Biochemist: The target is a Tetratrico peptide repeat group 5 domain-containing protein from Microbacteriaceae: MNDRIDVERRLTDFWDALGDDDDLAESDARLLAIVDGLPVARILFERASLRDALGFEADAVLLYEAALAAGLPSPDGERAVIQLASSLRNLGRAEEAFALLEPFVEDDEVGAQASAFAALCLIDLGRNAEAARLALSALAPRLPEYGRAVASYVDDLELD

The starting nanobody, numbered sequentially along its chain, is: QVQLQESGGGLVQPGGSLRLSCAASGTTRRPYAMGWYRQAPGKERELVASILVLNRAIYAESVEGRFTISRDNVKNTLYLQMNSLKPEDTAMYYCRDGTSNSWGQGTQVTVSS

The predicted pose of the binder on its target:
Amino acid sequence: MNDRIDVERRLTDFWDALGDDDDLAESDARLLAIVDGLPVARILFERASLRDALGFEADAVLLYEAALAAGLPSPDGERAVIQLASSLRNLGRAEEAFALLEPFVEDDEVGAQASAFAALCLIDLGRNAEAARLALSALAPRLPEYGRAVASYVDDLELD
Amino acid sequence: QVQLQESGGGLVQPGGSLRLSCAASGTTRRPYAMGWYRQAPGKERELVASILVLNRAIYAESVEGRFTISRDNVKNTLYLQMNSLKPEDTAMYYCRDGTSNSWGQGTQVTVSS
């Protein structure tokens, strides 16, 4: 089976139907039946995301690492970095999560998402002013009005 | 693009040691994985060792306990310390950057009496 459009539709349906209290083993079996035949990296990524969604973050971390090592193409690689960081944060590993996200905050594809999660990590670490600066910097270009003013005020927050 | 340059290969007797180096340039991002692969004549390229994005090291079963992978982030250099070398370790060794799927040119390791 090489119909990638059909697999992607079935994946969308799978994720839309997944409930927070669903059984991991049952859900994992259903997921594997959908993604069997995709590249190993993609299978690992989807299985990591399932564990993340069902609250098994320690297992998700290991699978995200493996997925990235196996070679996730863009944008799935960037998504995996952000999801890995979110799982790390949920495990109380905010410093590691922040270090992983920081290089991506200016990324054209995932910069806003990376900034949001990096700001949450900074809050966990008690670095609230830095979190606010980062979040406002990411928000400013998305504002329907006042974006340039906000960006300017955020730049002025840079203190020695 | 990431550019990778391997060095440190050579001829060594069984039981000997070599240290391979891979200098990386062309990016400042932490790679998703960096690793060493090897290819003997007539065989497929196989994983030897890799450092994953959170710095966990993984090893092929055939080299575990004998080889050690490490990374110097200041020099942006990946290392493979190879101890207790066996004739079966004879191969061309390649460095890989898992983010860009970039490969080096390879360095030959030959273990023979």

All structures and binding effects here are computed predictions, with no experimental test behind them.

The first design carries p.Ala33Ile in the binder's CDR1, where alanine rests against target Ala69. What happens?

Structural biologist: The mutation is predicted to be strongly deleterious, so the starting sequence remains the baseline. No reliable bound arrangement emerges, which leaves no contacts to explain the loss.

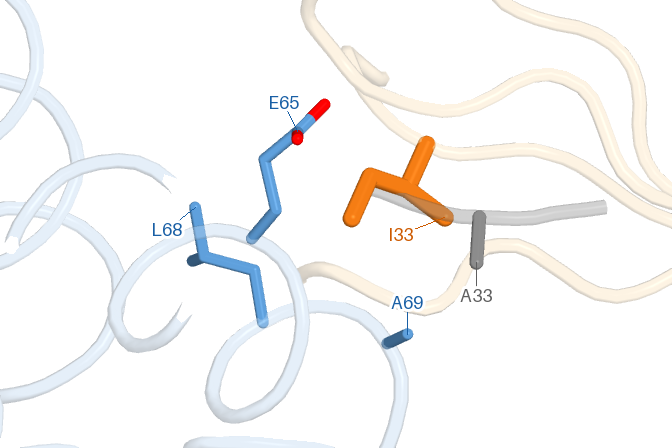
The p.Ala33Ile site, with the old side chain in gray, the new one in orange, and target Glu65, Leu68 and Ala69 in blue. Throughout, dashed lines are the polar contacts of just the one model drawn; the description keeps to bonds found in a majority of the models.

Biochemist: In CDR2, Val53 only grazes target Glu65, Leu68, Leu84 and Leu100. What does p.Val53Ile do?

Structural biologist: Predicted binding is improved, and this becomes the baseline. Ile53 settles against target Leu68 and Leu100, probably because its extra carbon reaches hydrophobic surface that valine hardly meets. Elsewhere, binder Arg30 gains contact with target Leu100, while binder Arg96 loses its hydrogen bond to the backbone of target Ala69.

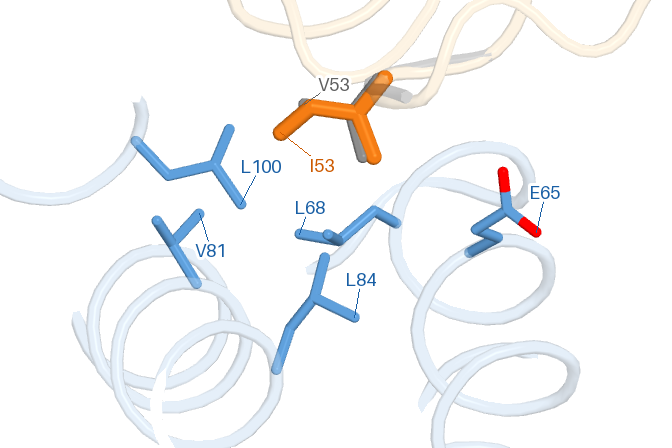
The p.Val53Ile site with target Glu65, Leu68, Val81, Leu84 and Leu100.

Biochemist: With that isoleucine lying against target Leu68 and Leu100, how does p.Ile53Arg fare?

Structural biologist: It is expected to hurt badly, and Ile53 stays. The nanobody can no longer be placed with confidence. Arginine is long and charged, and burying it among leucines would likely cost it water without providing polar partners in return.

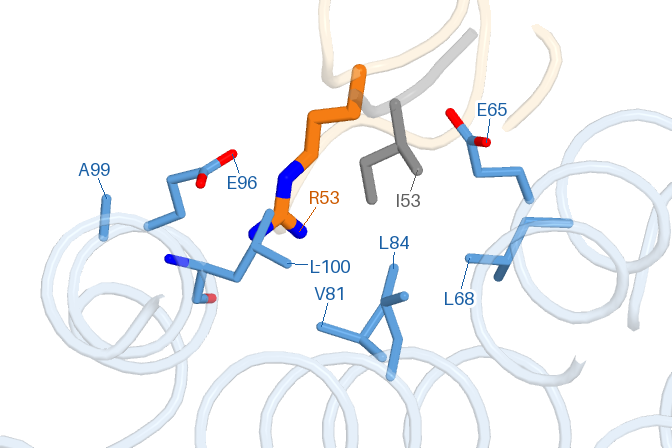
The p.Ile53Arg variant overlaid on the baseline pose, near target Leu68, Glu96 and Leu100.

Biochemist: Next, p.Ala33Ile comes with p.Asn55Asp. Binder Ala33 touches target Ala69, while Asn55 in CDR2 has no consistent target partner. What is the result?

Structural biologist: The pair is predicted to be beneficial, and both mutations enter the baseline. Ile33 still touches target Ala69, Asp55 finds no lasting partner, and binder Tyr32 gains a hydrogen bond to the backbone of target Gly77. Neither mutation can take the credit alone. Since p.Ala33Ile is deleterious in the starting sequence, its effect appears to depend on its surroundings, which now include Ile53 and Asp55.

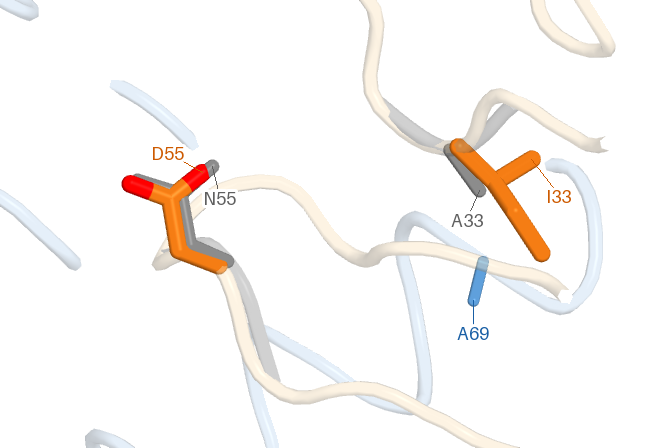
The p.Ala33Ile and p.Asn55Asp sites with target Ala69.

Biochemist: Leu54 in CDR2 nestles against target Glu65, Leu84 and Leu88. What about p.Leu54Phe?

Structural biologist: Predicted binding is sharply reduced, so the baseline keeps leucine. There is no trustworthy complex to inspect. Phenylalanine is also hydrophobic, which suggests a problem of shape: its broad, rigid ring may not fit against these target helices as leucine does.

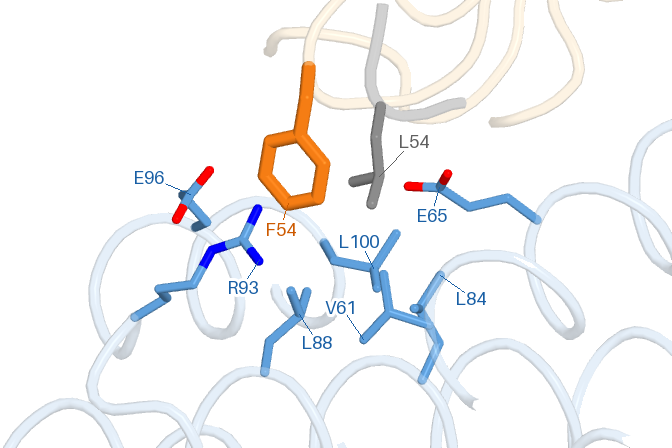
The p.Leu54Phe site with target residues including Val61, Glu65, Leu84 and Leu88.

Biochemist: Back in CDR1, Thr28 just brushes target Pro103. How does p.Thr28His compare?

Structural biologist: It is predicted to be neutral and is not carried forward. His28 makes the same glancing contact with target Pro103. The position seems peripheral, with neither side chain buried enough to matter much.

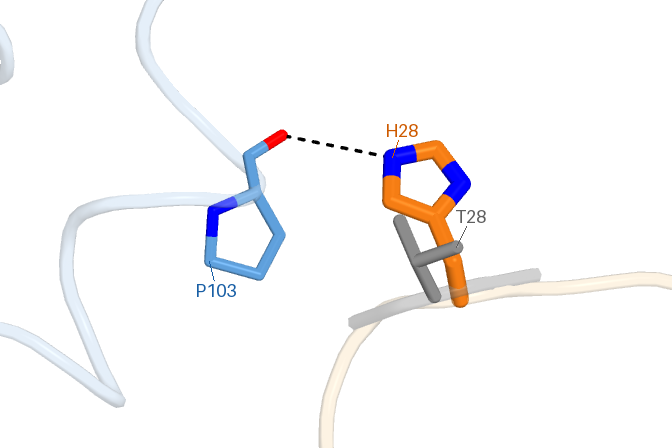
The p.Thr28His site with target Pro103.

Biochemist: Arg56 in CDR2 forms a salt bridge with target Glu65. What follows from p.Arg56Thr?

Structural biologist: The mutation is expected to help, and it joins the baseline. Thr56 hydrogen-bonds to the same glutamate. A short hydroxyl-bearing side chain may satisfy that carboxylate while giving up less freedom of movement than arginine, though the contacts alone do not establish why it is preferred to a salt bridge.

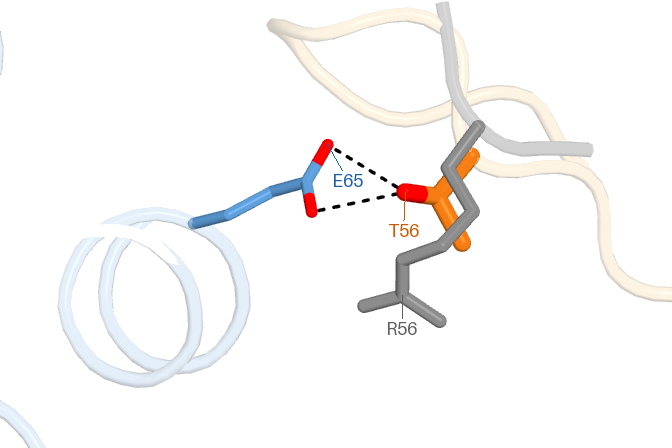
The p.Arg56Thr site with target Glu65.

Biochemist: The binder's Ser100, in CDR3, makes no persistent contact with the target. What does p.Ser100Thr change?

Structural biologist: Predicted binding is essentially unchanged, and the baseline retains serine. Threonine does not engage the target either, so its added methyl group presumably has nothing to contribute.

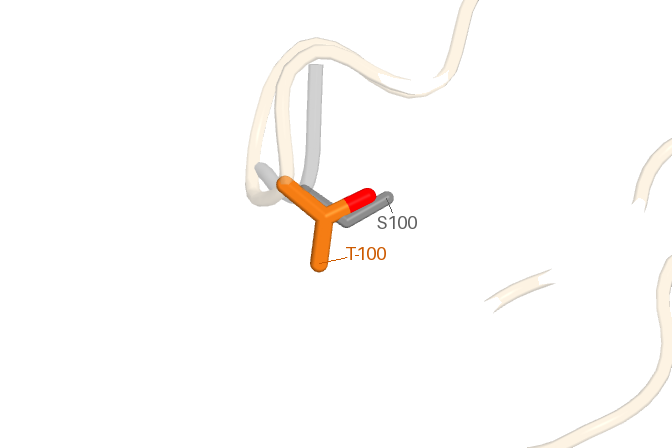
The p.Ser100Thr site, with no target residue near enough to be drawn.

Biochemist: Tyr32 in CDR1 lies across target Leu68, Gly77 and Val81. How does the design with p.Tyr32Glu do?

Structural biologist: It is predicted to be highly deleterious, and Tyr32 stays. The variant has no convincing binding mode. Tyrosine's ring can cover nonpolar side chains and the surface left open by a glycine, whereas glutamate probably loses that coverage and brings a charge to a hydrophobic patch.

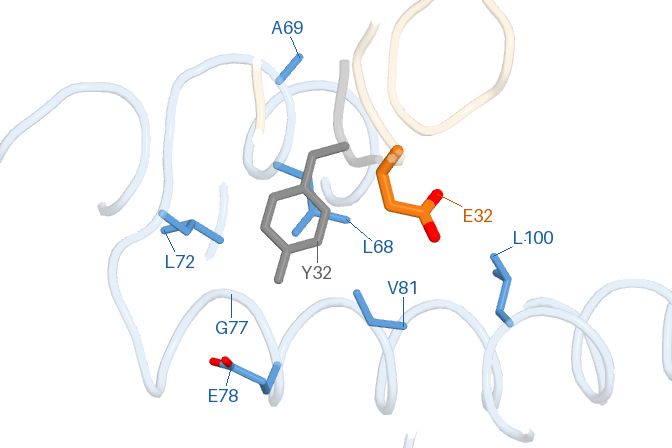
The p.Tyr32Glu variant overlaid on the baseline pose, near target Leu68, Gly77, Glu78 and Val81.

Biochemist: Now take p.Ile53Val with p.Leu54Pro. In the current baseline, Ile53 contacts target Glu65, Leu68 and Leu100. Leu54 contacts target Glu65, Leu84 and Leu88, and its backbone hydrogen-bonds to that glutamate. What is predicted?

Structural biologist: Together they are expected to hurt greatly, and neither is kept. No dependable pose appears. Proline lacks a backbone amide hydrogen to donate to glutamate and could bend the loop, while valine shortens the neighboring side chain. This design cannot separate those effects.

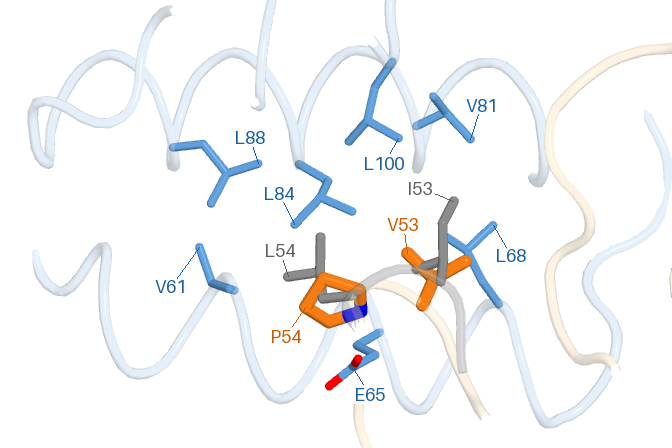
The variant with p.Ile53Val and p.Leu54Pro overlaid on the baseline pose, near target Glu65, Leu68, Leu84 and Leu88.

Biochemist: And p.Leu52Asp with p.Ile53Val? Leu52 in CDR2 leans on target Glu65 and Ala69, and Ile53 has the contacts just described.

Structural biologist: Predicted binding is greatly reduced, so the baseline stands. The nanobody's position on the target becomes uncertain. Aspartate would replace nonpolar contact with a negative charge beside target Glu65, making repulsion plausible, but the valine could also account for the loss.

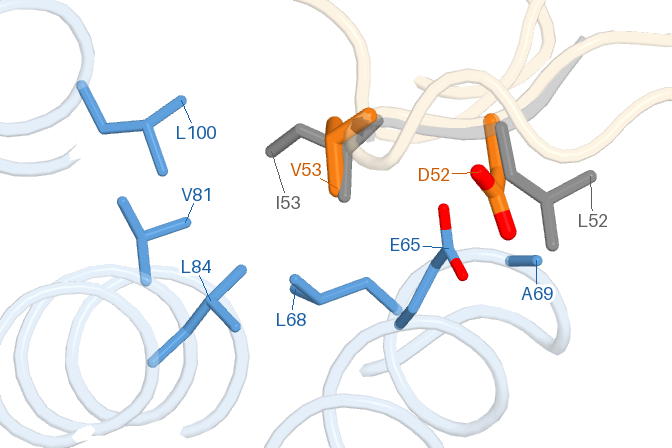
The variant with p.Leu52Asp and p.Ile53Val overlaid on the baseline pose, near target Glu65, Leu68, Ala69 and Leu100.

Biochemist: What about p.Ile53Val alone, at that same contact with target Glu65, Leu68 and Leu100?

Structural biologist: It is predicted to be strongly deleterious, and isoleucine remains. Val53 keeps only its contact with target Glu65, and the nanobody shifts: binder Tyr32 leaves target Gly77, and binder Leu52 leaves target Ala69. Isoleucine's extra reach apparently helps seat both loops. Because this reversion is so costly by itself, the two preceding designs say little about proline or aspartate individually.

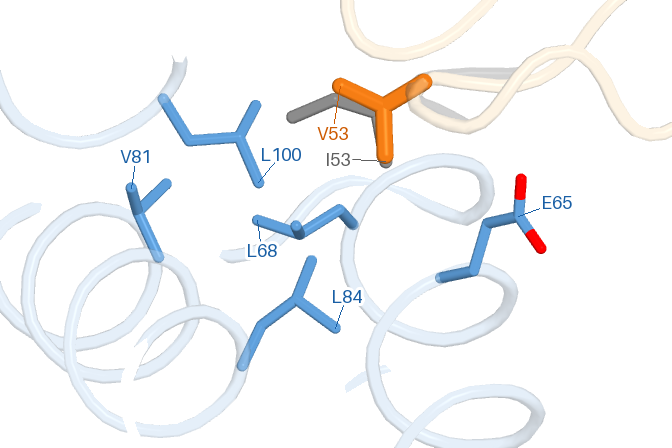
The p.Ile53Val site with target Glu65, Leu68, Val81, Leu84 and Leu100.

Biochemist: Another design combines p.Tyr32Arg and p.Leu54Trp. The tyrosine covers target Leu68, Gly77 and Val81, while the leucine meets target Glu65, Leu84 and Leu88. How does it fare?

Structural biologist: The combination is expected to hurt severely and is not adopted. It yields no credible complex. Arginine would put a charge on the nonpolar patch, and tryptophan may be too bulky, as phenylalanine may be. Either or both could be responsible.

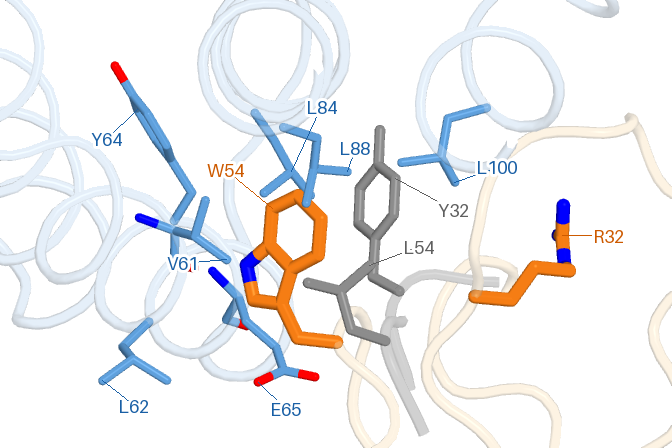
The variant with p.Tyr32Arg and p.Leu54Trp overlaid on the baseline pose, near target Tyr64, Glu65, Leu84 and Leu88.

Biochemist: Starting from those same binder residues and contacts, what do p.Tyr32Ile and p.Leu54Arg do?

Structural biologist: Predicted binding is much reduced, leaving the baseline as it is. The bound orientation is unresolved. Isoleucine is nonpolar but lacks tyrosine's flat face, and arginine would bring a charge toward target Leu84 and Leu88. Both are plausible costs, though neither is isolated here.

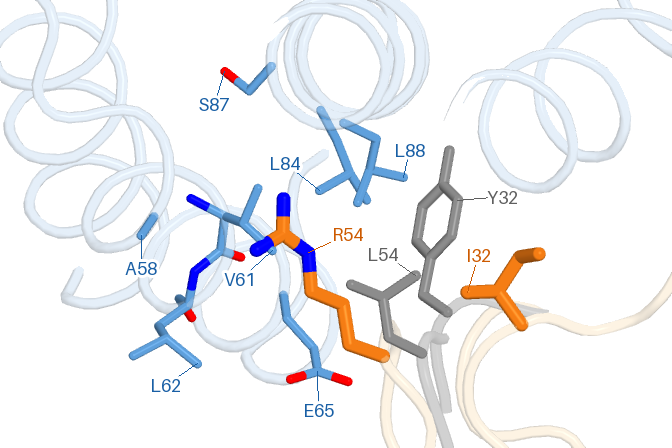
The variant with p.Tyr32Ile and p.Leu54Arg overlaid on the baseline pose, near target Val61, Glu65, Leu84 and Leu88.

Biochemist: How about p.Leu54Ile, where the binder's leucine touches target Glu65, Leu84 and Leu88 and makes its backbone hydrogen bond to the glutamate?

Structural biologist: It is predicted to be highly deleterious, so Leu54 stays. Even this isomer gives no well-defined complex. Isoleucine branches closer to the backbone, which may crowd the loop or change how the side chain meets the target leucines. Matching size and hydrophobicity is apparently not enough here.

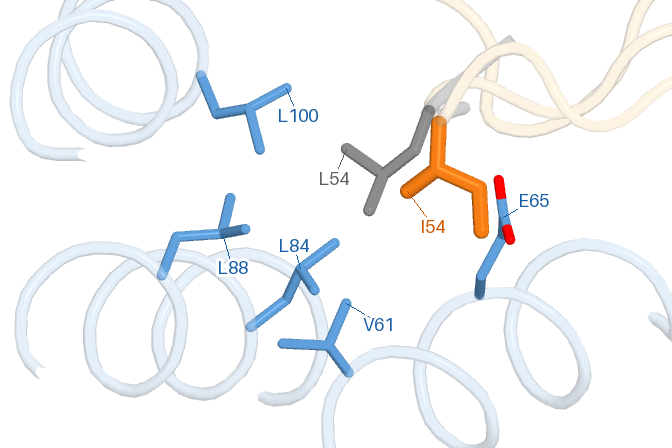
The p.Leu54Ile variant overlaid on the baseline pose, near target Val61, Glu65, Leu84, Leu88 and Leu100.

Biochemist: Which design comes out best overall?

Structural biologist: The one carrying p.Ala33Ile, p.Val53Ile, p.Asn55Asp and p.Arg56Thr. Its predicted binding is greatly improved over the start, although confidence in the modeled interface is only moderate. Its sequence is: QVQLQESGGGLVQPGGSLRLSCAASGTTRRPYIMGWYRQAPGKERELVASILILDTAIYAESVEGRFTISRDNVKNTLYLQMNSLKPEDTAMYYCRDGTSNSWGQGTQVTVSS

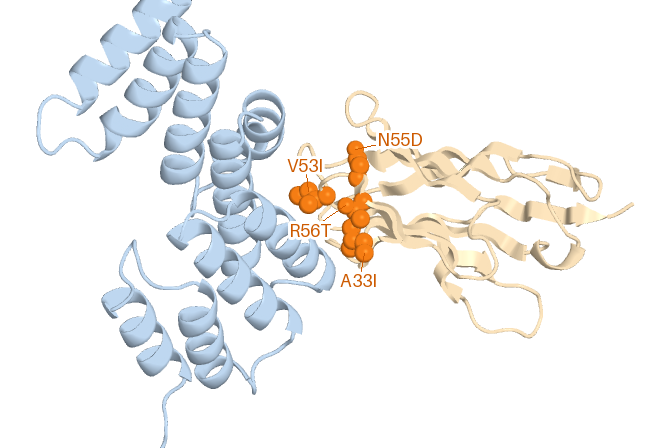
The whole final complex, with the target in pale blue, the binder in pale orange, and side chains that differ from the start as orange spheres.

Biochemist: So what does this target want from a binder?

Structural biologist: The predictions favor closely fitted hydrophobic side chains from CDR1 and CDR2 against its helices. Binder position 53 favors isoleucine, which reaches target Leu68 and Leu100. Position 54 favors leucine, lying against target Leu84 and Leu88 with its backbone hydrogen-bonded to target Glu65. At position 32, tyrosine covers target Leu68, Gly77 and Val81, and at 56, threonine is preferred to arginine as a partner for target Glu65.

Around these, binder Ile33 and Leu52 meet target Ala69, with Ile33 favored only in the company of Ile53 and Asp55. Binder Arg29 rests on target Pro103 and Phe104 and forms a salt bridge with target Asp107, while binder Arg30 touches target Leu100, though no mutation tests either arginine. The substitutions at binder positions 28 and 100 make little difference.

The predictions argue against glutamate at binder position 32, against the shorter valine or charged arginine at 53, and against an aromatic ring or altered branching at 54.